# Substitutions in a minibinder against a Desulfobacterales cofactor biosynthesis domain

The target was a dinitrogenase iron-molybdenum cofactor biosynthesis domain-containing protein from Desulfobacterales, possibly a single domain of it.

Target sequence: MIKRILIPISGDDVAPRFDLATEVLVILISRNNEIEEERTVVLPGASAEKLCHLILTENIHILICGAIEDEFYQFLKWKKVTIFDSVISSWQNAFDCYLNNTLSPGAILYPRIVENTPYQF

Starting binder, 91 residues: SVEQLFRFVEQDPDLKEFARELLAGKDPADAYADYRERSGASRFRPAQPPIMEVMEDLFALLLAVYLGGEDDYGLTPEDKAEVEAFVERVR

Co-folded model of the target and the binder:
Amino acid sequence: MIKRILIPISGDDVAPRFDLATEVLVILISRNNEIEEERTVVLPGASAEKLCHLILTENIHILICGAIEDEFYQFLKWKKVTIFDSVISSWQNAFDCYLNNTLSPGAILYPRIVENTPYQF
Amino acid sequence: SVEQLFRFVEQDPDLKEFARELLAGKDPADAYADYRERSGASRFRPAQPPIMEVMEDLFALLLAVYLGGEDDYGLTPEDKAEVEAFVERVR
């Protein structure tokens, strides 16, 4: 049973913004979590609507992304896509956490730099 | 790491402008309010803890190295150099 995973990327990182991503990684994994295929798709320009279309036409089961507008999040959830949104990490680390069943939405996969910040937003 | 934080900030134009406003001495509450308006933040999933944690760390780093804060949070000389390099890149 092949699972299809899409990760909007910027270099080695999960792209900070779903709506601004111009490059995506598509990974196909076996039921044993072995990589069957990995490819990079370069988009002609940033568009959350076109990225959603790509997700549907590629039959993506899992989306791992950064910040995403709620409209597109709800649409993709309605389409039964499993979403790990608001991830701040290298895409390799986020993908490894997904395979180990330790990835959660909102994950920061590097240690906090400052423990007692002088201001809270 | 400090490098990862700055890569994240630099890849989001709204966060990059937020950093520039802090460097220019803008009150952090005002800079945040302007970020929210500029980015259309209300369209995104509400109160995303990672972005606010990034902003808190960013401001603490700029205070420690550039804005005259008293605490340096135990930053290494290498981390301080990375903050200085970040400032040069976003100015």
């Amino acid at each position: 049973m092949i699972k299809r995973i899409l990760i909007p990327i910027s270099g080695d990182d999960v792209a900070p913004r779903f709506d601004l991503a111009t490059e995506v990684l598509v990974i196909l994994i076996s039921r044993n979590n072995e990589i069957e295929e990995e490819r990079t798709v370069v988009l002609p320009g940033a568009s959350a609507e076109k990225l959603c279309h790509l997700i549907l036409t590629e039959n993506i089961h899992i989306l791992i992304c950064g910040a995403i507008e709620d409209e597109f999040y709800q649409f993709l959830k309605w389409k039964k896509v499993t979403i790990f949104d608001s991830v701040i990490s290298s895409w390799q680390n986020a993908f490894d956490c997904y395979l180990n069943n330790t990835l959660s939405p909102g994950a920061i996969l590097y240690p906090r730099i400052v423990e007692n910040t002088p201001y809270q937003f | 790491s400090v490098e990862q934080l700055f890569r994240f900030v630099e890849q989001d134009p709204d966060l990059k402008e937020f950093a520039r406003e802090l460097l220019a001495g803008k009150d952090p509450a005002d800079a945040y309010a302007d970020y929210r308006e500029r980015s259309g933040a209300s369209r995104f999933r509400p109160a995303q803890p990672p972005i606010m944690e990034v902003m808190e760390d960013l401001f603490a780093l700029l205070l420690a190295v550039y804005l005259g804060g008293e605490d340096d949070y135990g930053l290494t000389p290498e981390d301080k150099a990375e903050v200085e390099a970040f400032v040069e890149r976003v100015r």

The site consisted mostly of target loops: a stretch from Ser10 to Leu20, patches around Ile68 and Ile88, and the C-terminal segment from Gly106 to Phe121. All structures and effects on binding were computed, not measured. Each trial was made on, and compared with, the best design so far, called the reference.

## Trial 1: tryptophan in place of Phe44

With tryptophan in place of Phe44, the binder was predicted to bind more tightly. This loop phenylalanine had rested against target Arg17, Ala67, Ile68 and Glu69. The larger ring kept all but Ile68, while backbone hydrogen bonds appeared between binder Ala29 and target Tyr119, and binder Ser39 and target Arg17. Binder Arg43 also moved clear of target Arg17, possibly easing charge repulsion. The variant became the reference.

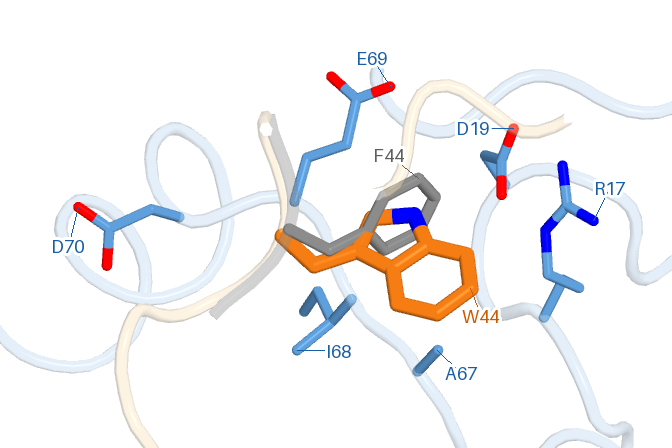
Tryptophan (orange) in place of Phe44 (gray), with target Arg17, Ala67, Ile68 and Glu69 (blue). Each close-up shows one of several predicted models, with close polar atoms joined by dashes; a bond that most other predictions lack is treated as absent in the text.

## Trial 2: valine in place of Tyr73

For valine in place of Tyr73, the predicted outcome was a loss of affinity. The loop tyrosine had lain against target Val114 and Pro118, whereas valine made no lasting contact, probably being too short. Both backbone hydrogen bonds gained in trial 1 also disappeared. Tyr73 stayed.

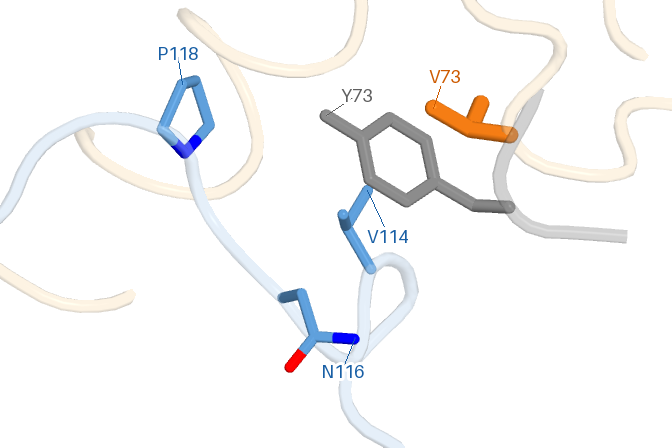
Valine in place of Tyr73, with target Val114, Asn116 and Pro118.

## Trial 3: serine in place of Gln11

The modelled interaction was essentially unaffected by serine in place of Gln11. From helix 1, glutamine had touched target Ser10, Asp13 and Pro16 and hydrogen-bonded to Asp13. Serine reached only Pro16, suggesting that this hydrogen bond contributed little. The reference stood.

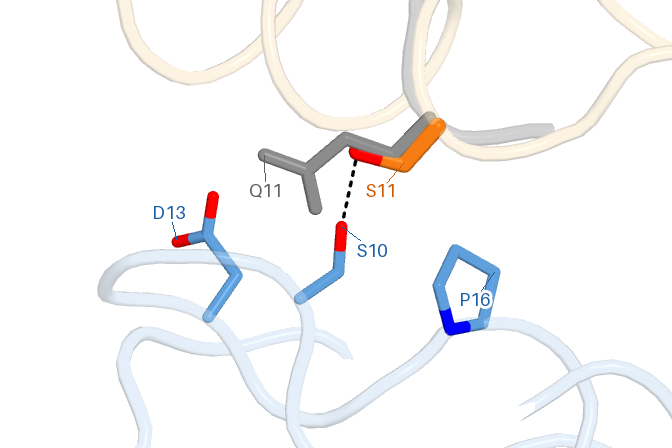
Serine in place of Gln11, with target Ser10, Asp13 and Pro16.

## Trial 4: asparagine in place of Val2, histidine in place of Phe8

With asparagine at position 2 and histidine at 8, both in helix 1, the binder was expected to bind more tightly. Asparagine only grazed target Ile113, where valine had packed, while histidine kept phenylalanine's seat on target Pro16 and Ile88. Binder Gln4 gained hydrogen bonds to target Asp13 and the Ser89 backbone, perhaps outweighing contacts lost by binder Leu5, Gln11 and Ser39. Neither substitution could be credited alone, and both entered the reference.

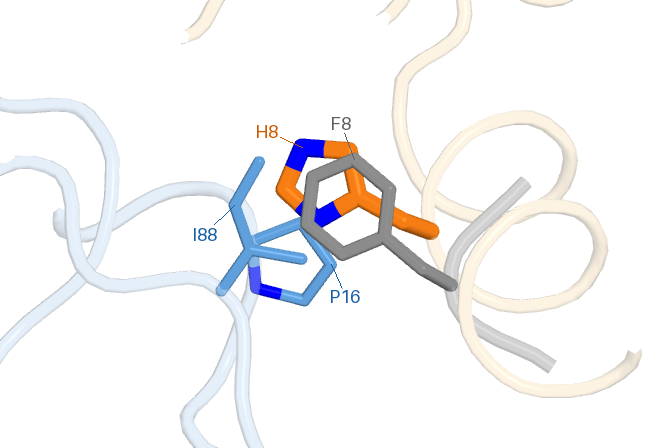
Histidine in place of Phe8, with target Pro16 and Ile88.

## Trial 5: asparagine in place of Arg7, phenylalanine in place of Met55

For asparagine at 7 and phenylalanine at 55, the predicted outcome was a large loss of affinity. In helix 1, neutral asparagine could not replace arginine's salt bridge to target Asp13, and binder Gln4 lost its new hydrogen bonds. In helix 4, phenylalanine met target Phe121, as methionine had. Either the missing charge or the bulkier ring could have been responsible, and neither was kept.

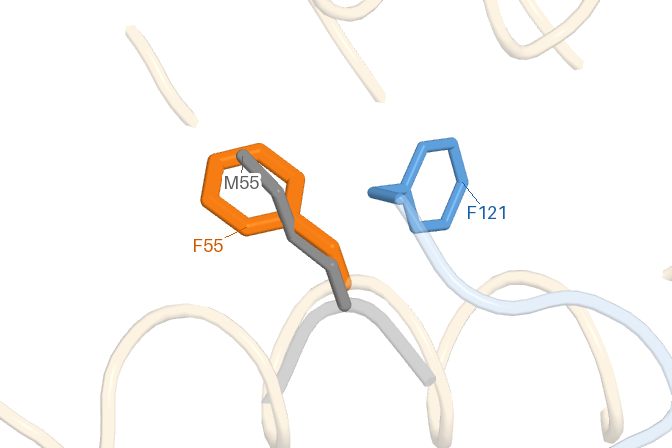
Phenylalanine in place of Met55, with target Phe121.

## Trial 6: valine in place of Phe18, phenylalanine in place of Leu61

The modelled interaction suffered with valine at 18 and phenylalanine at 61. Shrinking Phe18 in helix 2 removed its contact with target Phe121, while position 61 in helix 4 stayed against target Ile113. Binder Glu53 and Asp57 gained contacts, but Gln4 lost its hydrogen bonds. Lost aromatic packing was a plausible cause, though not isolated. The pair was dropped.

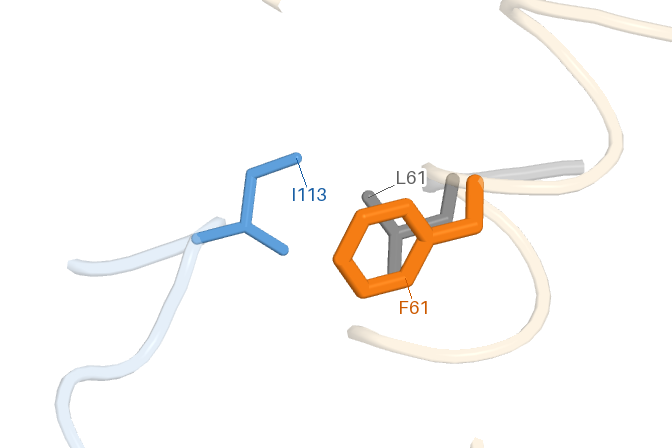
Phenylalanine in place of Leu61, with target Ile113.

## Trial 7: threonine in place of Asp57

With threonine in place of Asp57, the binder was predicted to bind about as tightly. This helix 4 aspartate had formed a salt bridge with target Arg112 and a hydrogen bond with target Tyr110. Threonine hydrogen-bonded to Arg112 instead, which may have compensated, alongside contact changes elsewhere. Asp57 stayed.

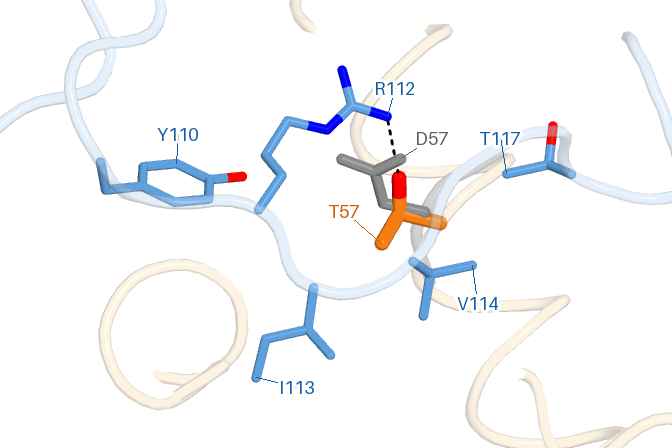
Threonine in place of Asp57, with target Tyr110, Arg112 and Ile113.

## Trial 8: aspartate in place of Ala47

For aspartate in place of Ala47, the predicted outcome was a large loss of affinity. The loop alanine had made no stable target contact, and the variant could not be placed reliably, so contacts offered no explanation. A charge here may have disturbed the loop or been costly to bury. Ala47 stayed.

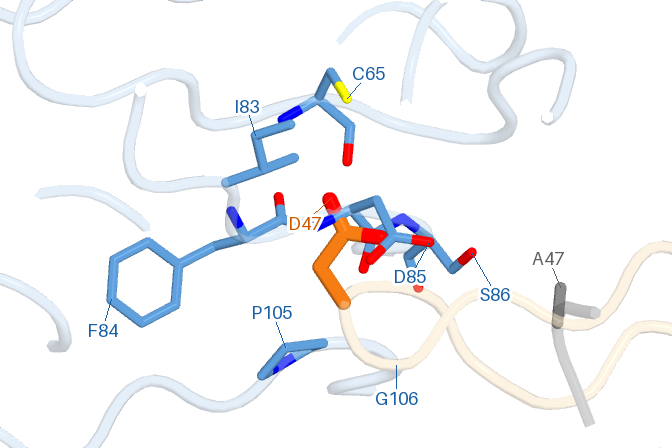
Aspartate in place of Ala47, overlaid on the earlier design's pose, with target Phe84, Asp85 and Ser86.

## Trial 9: tryptophan in place of Asp12, arginine in place of Trp44

The modelled interaction suffered greatly with tryptophan at 12 and arginine at 44, both in loops. Trp12 touched target Arg17 and Ala67 but lacked aspartate's salt bridge to Arg17. Trp44 had by now packed against target Arg17, Ala67, Ile68 and Glu69, whereas arginine only skimmed Ile68, Glu69 and Asp70, and the binder shifted. Removing an acid and adding a base near target Arg17 probably compounded the lost packing. Both were dropped.

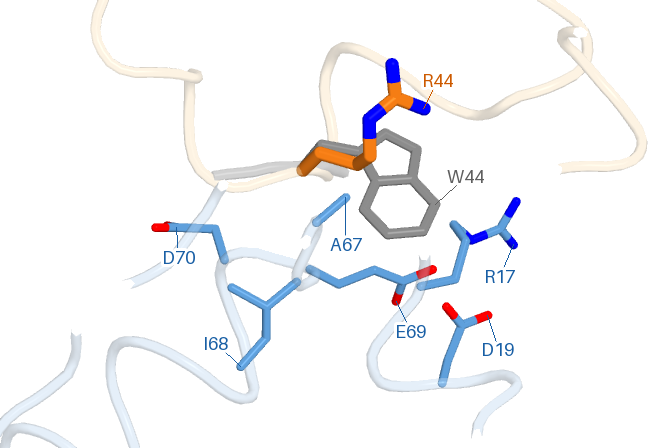
Arginine in place of Trp44, with target Arg17, Ile68, Glu69 and Asp70.

## Trial 10: glycine in place of Ala29, tyrosine in place of Leu61

With glycine at 29 and tyrosine at 61, the binder was expected to bind about as tightly. Glycine in helix 3 preserved the backbone hydrogen bond to target Tyr119, which needed no side chain. Tyrosine exchanged leucine's contact with target Ile113 for one with Val114, apparently a comparable hydrophobic surface. The reference stood.

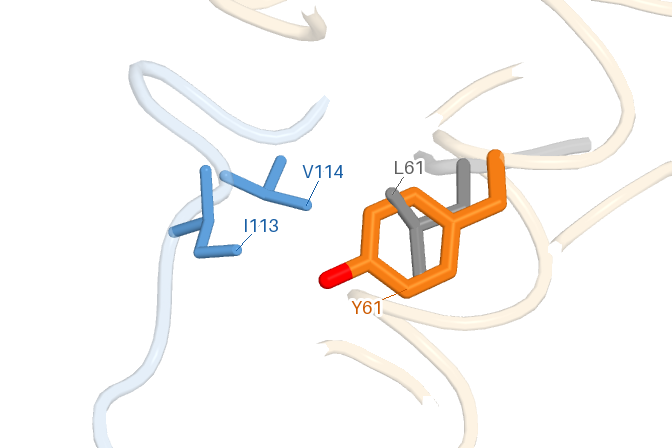
Tyrosine in place of Leu61, with target Ile113 and Val114.

## Trial 11: proline in place of Gln4, phenylalanine in place of Trp44

For proline at 4 and phenylalanine at 44, the predicted outcome was a gain of affinity. Proline gave up glutamine's hydrogen bonds but stayed against target Tyr110, and phenylalanine kept tryptophan's partners. Hydrogen bonds formed from binder Gln11 to target Asp13 and from binder Glu56 to the target Phe121 backbone, while that from binder Asp57 to target Tyr110 disappeared. Proline often suits a helix's first turn and may have helped, but it was not tested alone. This variant became the reference.

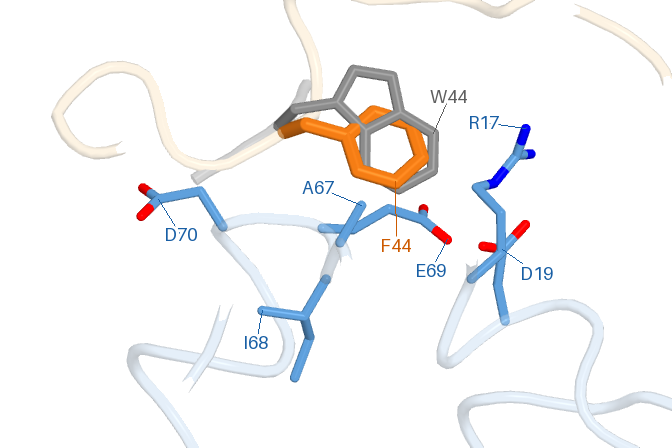
Phenylalanine in place of Trp44, with target Arg17, Ala67, Ile68 and Glu69.

## Trial 12: alanine in place of Glu53

The modelled interaction was essentially unaffected by alanine in place of Glu53. The helix 4 glutamate had lain against target Ile108 and Arg112 and formed a salt bridge with the latter. Alanine scarcely reached either, but binder Asp57 still paired with that arginine, perhaps making Glu53 redundant. The reference stood.

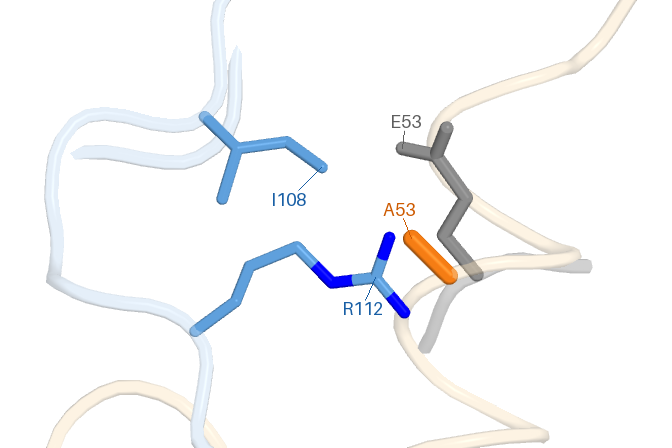
Alanine in place of Glu53, with target Ile108 and Arg112.

## Trial 13: aspartate in place of Met52, alanine in place of Glu53

With aspartate at 52 and alanine at 53, the binder was predicted to bind about as tightly. Alanine behaved as before, and its helix 4 neighbor lost methionine's contact with target Phe121. Comparison with trial 12 suggested that this contact was dispensable too. Neither was kept.

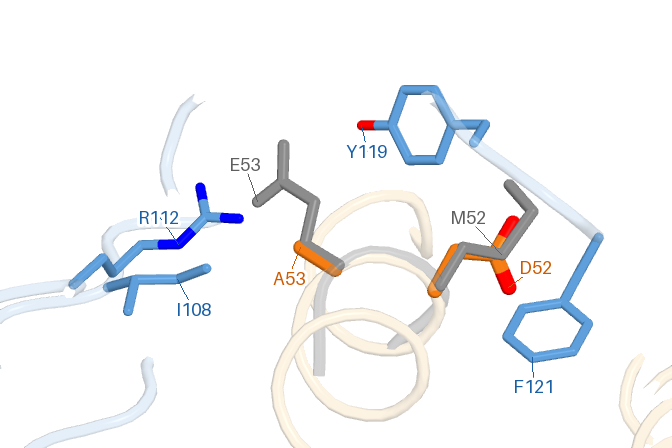
Aspartate in place of Met52 and alanine in place of Glu53, with target Ile108, Arg112 and Phe121.

## Trial 14: tyrosine in place of Glu53, valine in place of Asp79

For tyrosine at 53 and valine at 79, the predicted outcome was no clear change in affinity. Tyrosine covered target Ile108 and Arg112 without the salt bridge, again suggesting that the charge was optional. Valine in helix 5 lost only aspartate's faint contact with target Ile113. The reference stood.

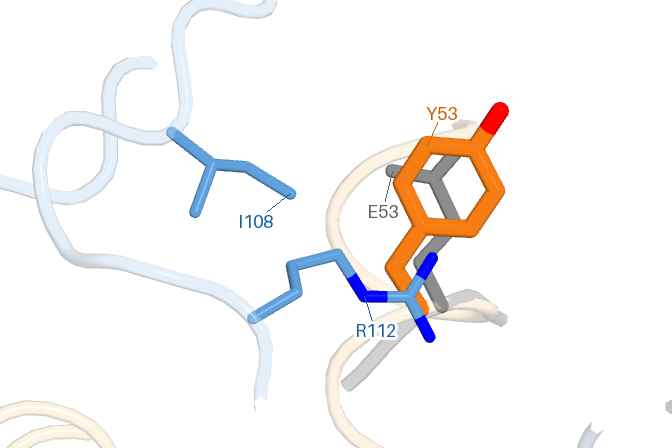
Tyrosine in place of Glu53, with target Ile108 and Arg112.

## Trial 15: isoleucine in place of Phe44

The modelled interaction suffered greatly with isoleucine in place of Phe44. The ring had packed against target Arg17 and Ala67 through Glu69. Isoleucine lost Arg17 and merely brushed Ala67 through Asp70. Hydrophobicity alone seemed insufficient, probably because a flat ring spans this patch and lies against arginine better than a short, branched chain. Phe44 stayed.

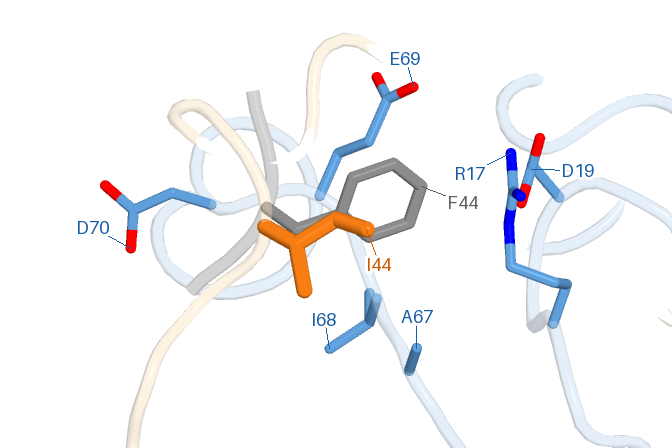
Isoleucine in place of Phe44, with target Arg17, Ala67, Ile68 and Glu69.

## Trial 16: methionine in place of Pro4, threonine in place of Gln11

With methionine at 4 and threonine at 11, the binder was expected to bind about as tightly. Methionine kept target Tyr110 and added Ser89 and Ser90. Threonine kept target Pro16 but lost glutamine's hydrogen bonds to Ser10 and Asp13. The effects may have been small or offsetting, and neither substitution was kept.

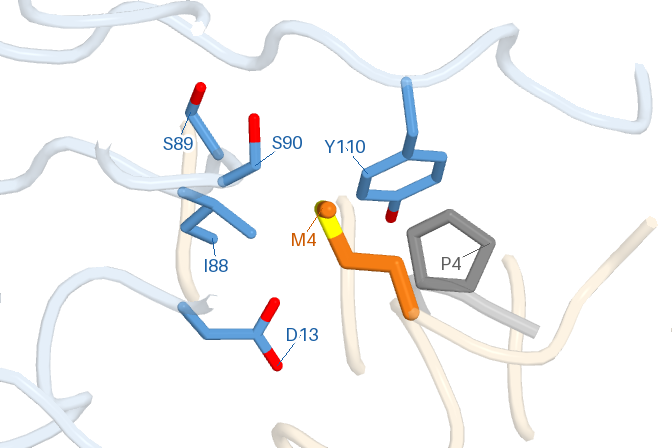
Methionine in place of Pro4, with target Ser89, Ser90 and Tyr110.

## Trial 17: isoleucine in place of Pro28, serine in place of Val54

For isoleucine at 28 and serine at 54, the predicted outcome was a large loss of affinity. Proline in helix 3 had met target Tyr119 and Phe121, but isoleucine met only Phe121. Position 54 in helix 4 hardly touched the target before or after, though binder Glu53 and Glu56 lost packing on target Ile108 and Gln120, respectively. Either poorer fit at 28 or a helix weakened by serine was plausible. Both were dropped.

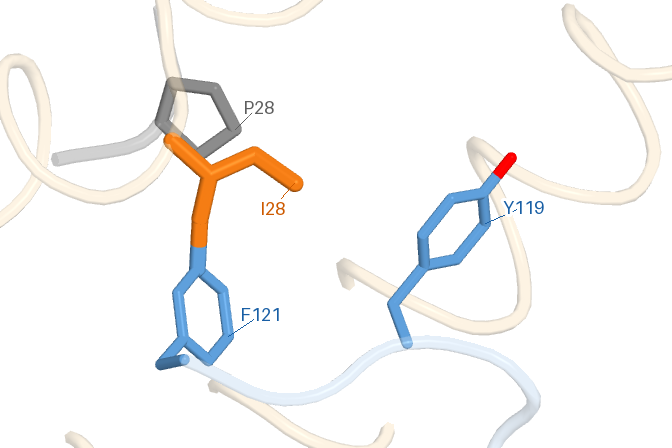
Isoleucine in place of Pro28, with target Tyr119 and Phe121.

## Trial 18: proline in place of Arg7, isoleucine in place of Gln48

The modelled interaction suffered greatly with proline at 7 and isoleucine at 48. Proline removed the salt bridge to target Asp13 and may have distorted helix 1, since binder Pro4 also left target Tyr110. Loop position 48 had no lasting contact in either form. As in trial 5, losing Arg7 was implicated but not isolated. The reference stood.

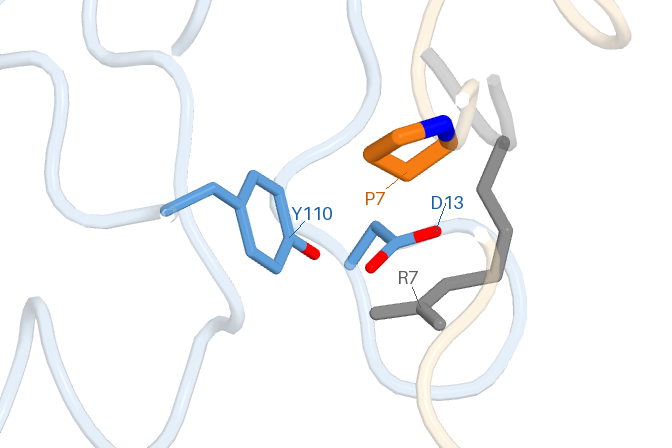
Proline in place of Arg7, with target Asp13 and Tyr110.

## Trial 19: tryptophan in place of Met55

With tryptophan in place of Met55, the binder was predicted to bind far less tightly. Methionine's contact with target Phe121 vanished, and binder Glu56 lost its packing on target Gln120 and its hydrogen bond to the Phe121 backbone. The rigid ring probably could not fit where the flexible chain had. Met55 stayed.

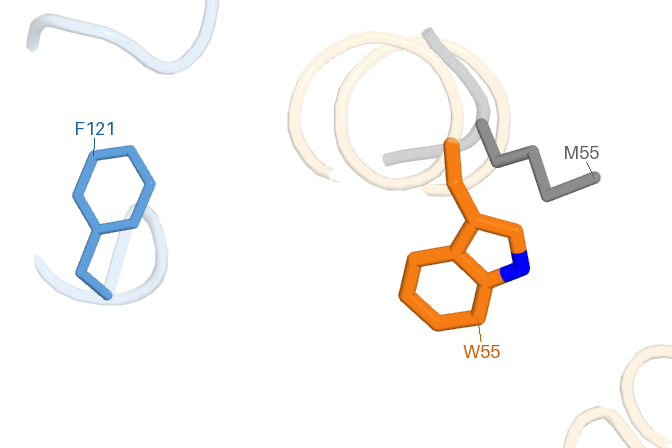
Tryptophan in place of Met55, with target Phe121.

## The final design and what the target wants

The best design came from trial 11 and was predicted to bind far better than the start. It carried asparagine in place of Val2, proline in place of Gln4 and histidine in place of Phe8, with position 44 back at phenylalanine.

Final sequence: SNEPLFRHVEQDPDLKEFARELLAGKDPADAYADYRERSGASRFRPAQPPIMEVMEDLFALLLAVYLGGEDDYGLTPEDKAEVEAFVERVR

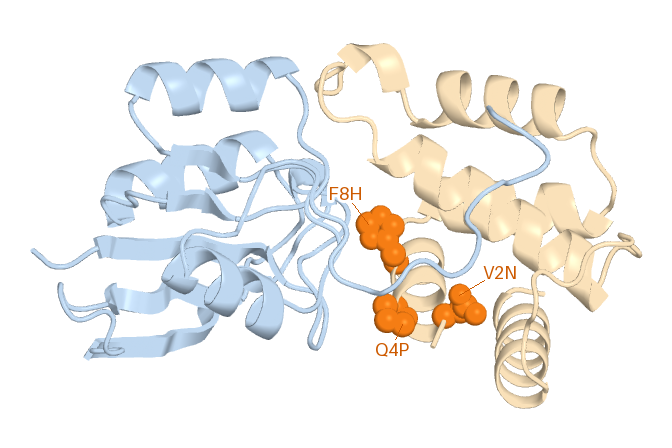
The final complex, with the target pale blue, the binder pale orange and side chains that differ from the start as orange spheres.

The predictions favored an aromatic ring at binder position 44, against target Arg17 and Ala67 through Glu69. Along the target's C-terminal segment, they favored flexible Met55 against target Phe121 and the reach of Tyr73 toward target Val114. Paired substitutions gave less direct support to binder Phe18 and Pro28 around target Phe121, to binder Arg7 and Asp12 opposite target Asp13 and Arg17, and to the new helix 1 residues. Binder positions 11, 52, 53 and 57 tolerated change, even when hydrogen bonds or salt bridges were lost.

The predictions argued against isoleucine at binder position 44, aspartate at 47, tryptophan at 55 and valine at 73, and, less directly, against arginine at 44 and removing the charge at 7 or 12.